# Fitting a helical minibinder to THEM6

How should a small helical protein cover a surface where oily side chains sit among polar groups? This site on Protein THEM6 from Drosophila melanogaster presents aromatic rings and leucines, along with hydroxyls, charged side chains and backbone groups that need partners once water is displaced. All binding outcomes here, like the structures behind them, are computed rather than measured.

Target sequence: FIRCVFTVFAGRLFQRKRKVTDTTTIYGLCTSQDVDIFIRHMNNARYLRELDFARFHFYALTGLYERIRDRRGGAVQGASSVRYRRTIPIFHPYKIQTKLIWWDDKAIYLEQQFITLSDGFVRAVAMSKQNITNCNVLEVLKTYPETAQRPEKPEELKLWLDAIELSSQKLRKDK

Starting binder sequence: GKEEKIEEILKQMADYESDHFADLGAFLEANEENFDDAAPAQVEKMLLEFHRYMMGKMKELKKYQ

Predicted starting complex, target first:
Amino acid sequence: FIRCVFTVFAGRLFQRKRKVTDTTTIYGLCTSQDVDIFIRHMNNARYLRELDFARFHFYALTGLYERIRDRRGGAVQGASSVRYRRTIPIFHPYKIQTKLIWWDDKAIYLEQQFITLSDGFVRAVAMSKQNITNCNVLEVLKTYPETAQRPEKPEELKLWLDAIELSSQKLRKDK
Amino acid sequence: GKEEKIEEILKQMADYESDHFADLGAFLEANEENFDDAAPAQVEKMLLEFHRYMMGKMKELKKYQ
């Protein structure tokens, strides 16, 4: 009988503020409470919970949360994609890296990766469309010197967003 | 017997986990305001030590399958 505590090892610790273009990192550990009983690896629902926590951490460290809240805005995940490459076995520690990859006037786009510490292998990759309400994202990001000029949209993000738009067009009336 | 040895190994794993997480928590608390470049490396080291210990114990448990 192993006593396992849920360990969402977050950078809840005070860290110096980061540039909004920096990669932020949280740590975690796959324990017996994170695995399927008979498979002994992290289940997919747990990945989604860890990704949420990593995004909250990113917002806090980069100051995005404060800037959005000061403008009476909020953030809602409008879409996400997760690709699972290899499982994270029991007792394997990992880190989640979160990075801003693009933005438009209504949303920011984050890429997140699960990386096992023992071998550096990227176990899962996610993209998240974060819809920002009640404020113009371009104006928020102009308050950071490192994002005064918007980078080119990554090709994989473009293709993902095109797929989302096609789905949306199918769902509209009168089209 | 086998069951007694299995119980001993499981107790060692539980005791180690308790002690290790207490040590990790103490480190994090002590570095709350100064979590700089060196502190992430120490966290990764502590997590890898946990991993190595537990994998060794899982190997020991397999001897009694």

Every substitution is in the binder. Each design is made from and compared with the reference, the best design so far, beginning with the starting sequence.

## Around the target's Tyr27

What does Pro40→Glu/Val43→Leu do in the binder's second helix, where Pro40 grazes target Tyr27 and Val43 rests against it?

The design scores far above the start and becomes the reference. Glu40 both lies against target Tyr27 and hydrogen-bonds to it, while Leu43 keeps the contact valine made. The new polar partner and the longer nonpolar side chain could each contribute.

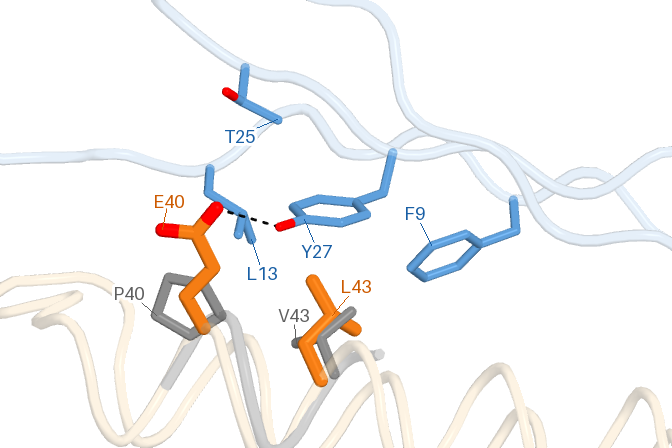
Pro40→Glu/Val43→Leu, with old side chains gray, new ones orange, and target Phe9, Leu13, Thr25 and Tyr27 blue. Only one of the repeated predictions is pictured each time, with dashes for its possible hydrogen bonds; a bond that most other predictions lack is treated as absent in the text.

How does Glu17→Leu/Leu24→Met/Leu43→Tyr fare? Glu17 and Leu24, in the first helix, have no lasting target contact, and Leu43 meets target Tyr27.

It scores far below the reference. Leu17 reaches target Phe6, Met24 reaches target Phe9, and Tyr43 touches target Phe9 and Tyr27. The binder shifts, losing the contacts of its Glu44 with target Leu117 and its His51 with target Ser118. The new packing may come at the expense of the second helix's fit, though no single substitution can be blamed.

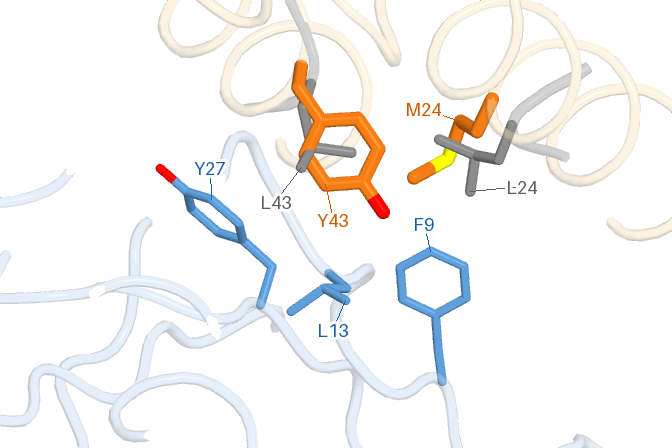
Leu24→Met/Leu43→Tyr beside target Phe9, Leu13 and Tyr27.

## The first helix and connecting loop

Neither binder Glu17 nor the loop's Glu32 consistently touches the target. What follows from Glu17→Leu/Glu32→Ala?

This design scores below the reference. Ala32 meets target Phe9 and Leu13, but Leu17 finds no steady partner, and binder His51 leaves target Ser118 as the pose moves. One possible cost is exchanging a charge for a greasy side chain that the target does not cover.

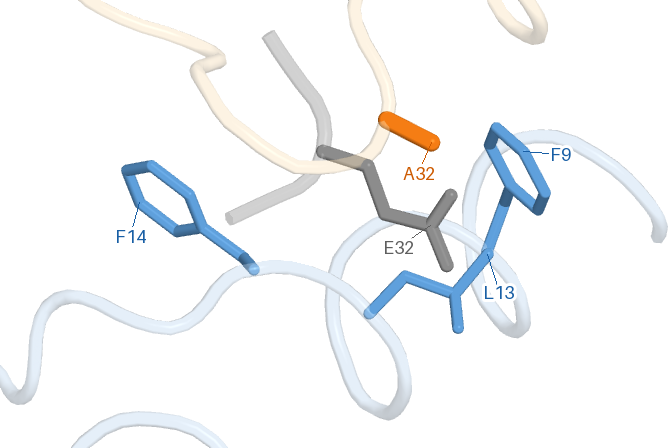
Glu32→Ala near target Phe9, Leu13 and Phe14.

## Along the second helix

Binder Leu47 sits among target Tyr27, Pro93 and Leu117. What is the effect of Leu47→Phe?

The result scores far below the reference. Phe47 keeps those neighbors and adds target Leu29, but the binder shifts and its His51 loses target Ser118. The rigid ring probably needs more room than this spot allows. Touching more residues need not mean fitting better.

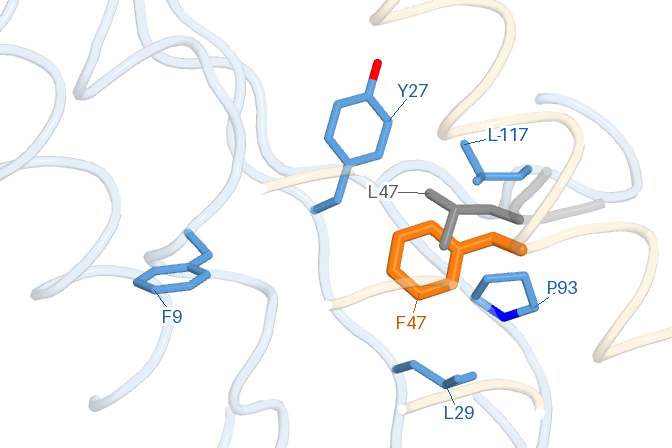
Leu47→Phe among target Phe9, Tyr27, Leu29, Pro93 and Leu117.

What about Gly1→Ser/His51→Tyr/Met58→Leu? Gly1, at the binder's tip, has no steady partner, and Met58 touches target Phe91. His51 hydrogen-bonds to the backbone of target Phe91 and lies against target His92, Pro93 and Ser118.

The combination scores below the reference. Ser1 stays unengaged and Leu58 still meets target Phe91. Tyr51 keeps histidine's packing but hydrogen-bonds to target His92 instead, and binder Met55 loses His92 in the shifted pose. Losing the backbone bond is a plausible cause, although the substitutions are not separated.

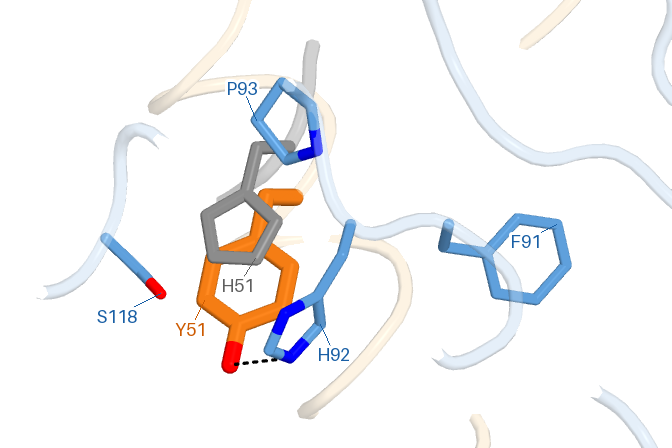
His51→Tyr with target Phe91, His92, Pro93 and Ser118.

Binder Glu44 hydrogen-bonds to target Tyr27 and leans on both it and target Leu117. How does Glu44→Tyr compare?

It scores far below the reference. Tyr44 retains target Leu117 but loses Tyr27 altogether, and binder Leu48 parts from target Ser118. New first-helix contacts do not compensate, suggesting that a carboxylate able to accept the target tyrosine's hydrogen bond matters here.

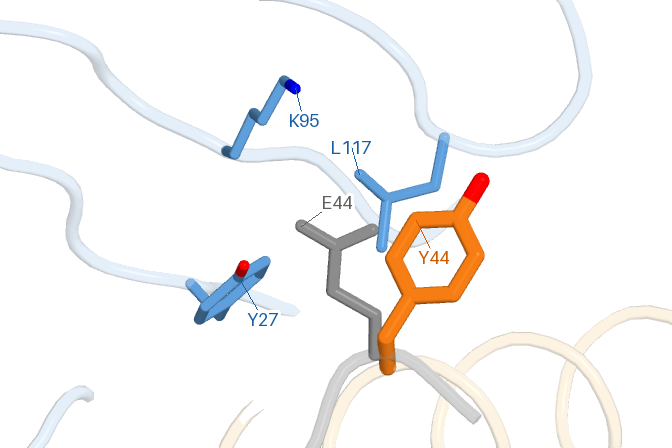
Glu44→Tyr with target Tyr27, Lys95 and Leu117.

## The loop between the helices

Where does Glu32→Ala/Phe35→Tyr/Leu43→Val land? In the reference, Glu32 has no regular partner, Phe35 touches target Leu13, and Leu43 touches target Tyr27.

It scores about level with the reference and is not kept. In a shifted pose, Ala32 meets target Phe14, Tyr35 brushes target Gln15, Arg16 and Tyr27, and Val43 remains against Tyr27. Valine's acceptability here hints that Glu40 supplies much of the earlier gain, though the loop substitutions could mask a cost.

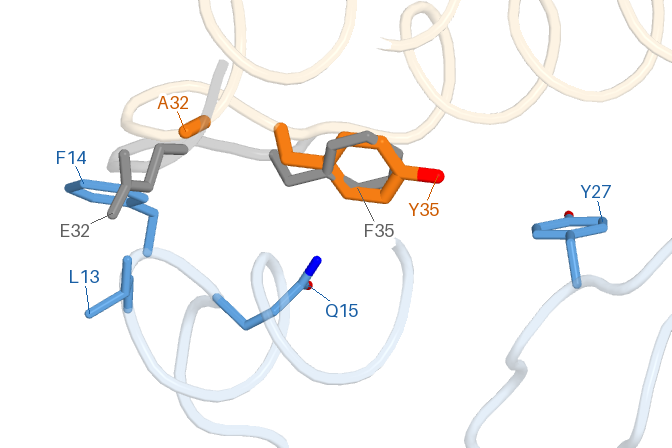
Glu32→Ala/Phe35→Tyr near target Leu13, Phe14, Gln15 and Tyr27.

What does Phe35→Tyr do alone, adding a hydroxyl to the ring that rests on target Leu13?

The design scores roughly even with the reference, which stays. Tyr35 exchanges that contact for a backbone hydrogen bond with target Arg16. As the binder shifts, its Glu17 gains polar contacts with target Arg3 and Thr31, while its Glu44 and Leu48 lose target Leu117 and Ser118, respectively. These gains and losses may cancel.

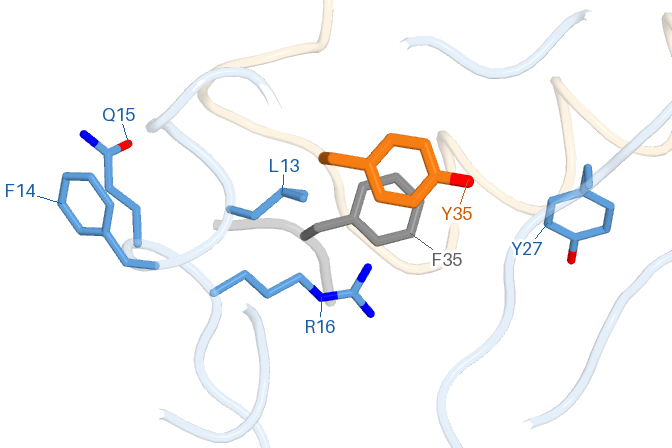
Phe35→Tyr with target Leu13, Phe14, Gln15, Arg16 and Tyr27.

## The helix face opposite target Tyr27

Binder Glu40 lies against target Tyr27 and hydrogen-bonds to it. What happens with Glu40→Tyr?

This scores far below the reference. Tyr40 still hydrogen-bonds to target Tyr27, but the packing disappears and the binder adopts a different pose. A bulky ring apparently cannot make the bond from the same placement as flexible glutamate.

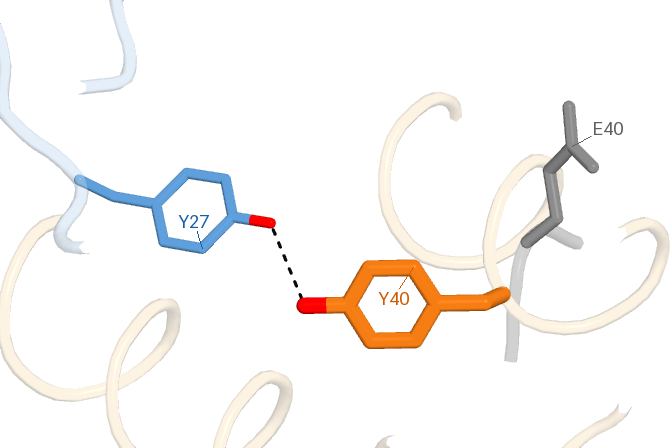
Glu40→Tyr beside target Tyr27, with the old binder laid onto the new pose.

How does Leu47→Val fare in the space that leucine occupies between target Tyr27, Pro93 and Leu117?

It scores far below the reference. No reliable pose emerges, so its contacts cannot be interpreted. Valine is shorter and less favorable in helices, and either property could matter. Together with the phenylalanine result, this suggests a need for leucine's size and shape.

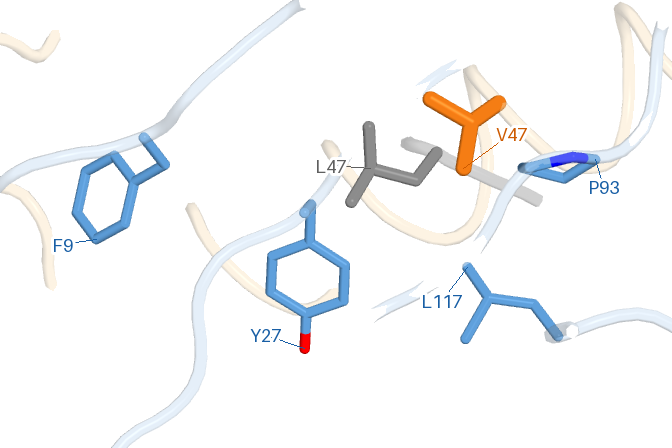
Leu47→Val with target Phe9, Tyr27, Pro93 and Leu117.

## The two ends of the interface

What comes of Glu32→Ala alone, at a loop position where glutamate has no consistent target contact?

The design scores slightly above the reference and replaces it. Ala32 only skims target Leu13, so contacts explain little, though removing a charge near that nonpolar residue may help. The result also points to Leu17 as the likely liability in Glu17→Leu/Glu32→Ala.

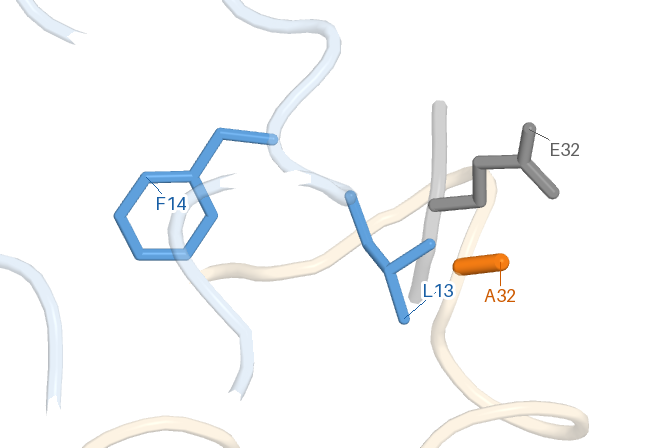
Glu32→Ala beside target Leu13 and Phe14.

Late in the second helix, binder Met54 rests against target Phe91. What does Met54→Leu do?

It scores far below the reference. Leu54 still touches target Phe91, but binder Phe50 no longer does, and new contacts in and near the loop fail to compensate. Unbranched methionine may let neighboring side chains share the target's ring in a way that leucine hinders.

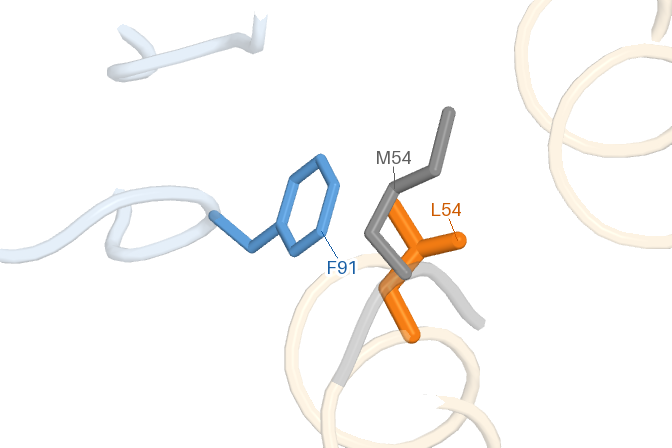
Met54→Leu against target Phe91.

## Along the first helix to the loop

Binder Ala30, in the first helix, has no steady partner, and Ala32 skims target Leu13. How does Ala30→Glu/Ala32→Glu compare?

It scores about the same as the reference and is not carried forward. Glu32 now touches target Phe14, while Glu30 remains unengaged. Any preference for alanine at position 32 seems small and may depend on its neighbors.

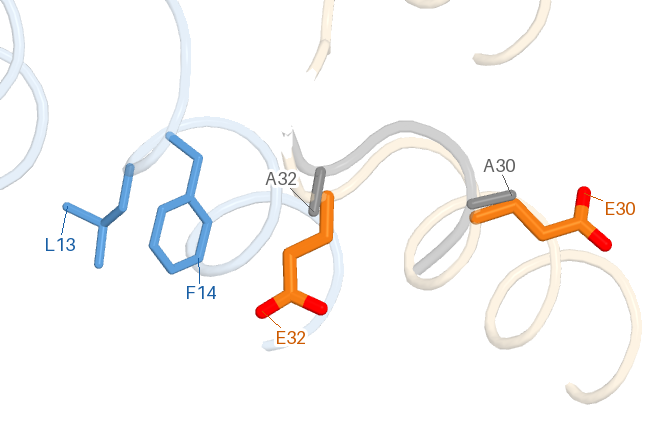
Ala30→Glu/Ala32→Glu with target Leu13 and Phe14.

What results from His20→Phe/Glu29→Phe/Ala30→Glu, all at first-helix positions without lasting target contacts?

The design scores slightly above the reference and takes its place. The pose shifts and Phe20 lightly touches target Leu29, while binder Phe29 and Glu30 find no steady partners. The contacts do not clearly explain the gain, and no individual substitution can be credited.

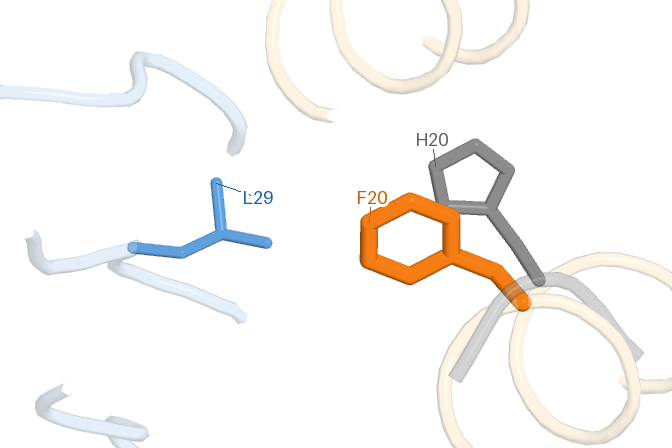
His20→Phe near target Leu29.

## The whole interface

This last design is the best overall, carrying His20→Phe/Glu29→Phe/Ala30→Glu/Glu32→Ala/Pro40→Glu/Val43→Leu. It scores far above the start, with moderate confidence in its predicted interface.

Final binder sequence: GKEEKIEEILKQMADYESDFFADLGAFLFENAENFDDAAEAQLEKMLLEFHRYMMGKMKELKKYQ

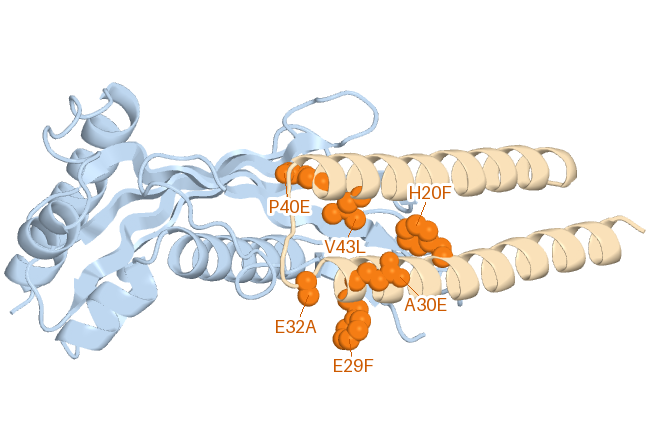
The final complex, with the target pale blue, the binder pale orange, and side chains that differ from the start as orange spheres.

The predictions favor an interface carried by the binder's second helix. Glutamates at 40 and 44 hydrogen-bond to target Tyr27, with a modest aliphatic side chain at 43 alongside. Leucine at 47 fits among target Tyr27, Pro93 and Leu117. Methionine at 54 shares target Phe91 with binder Met13, Phe50 and Met58. Histidine at 51 bonds to that target residue's backbone and appears worth keeping, on less direct evidence.

The binder's loop is more tolerant, accepting phenylalanine or tyrosine at 35 and slightly favoring alanine at 32. The predictions argue against tyrosine at 40 or 44, phenylalanine or valine at 47, and leucine at 54. Leucine is probably also best avoided at 17, where the final design's glutamate hydrogen-bonds to target Thr31. Overall, they favor preserving the second helix's close fit and hydrogen bonds over adding bulk or collecting contacts elsewhere.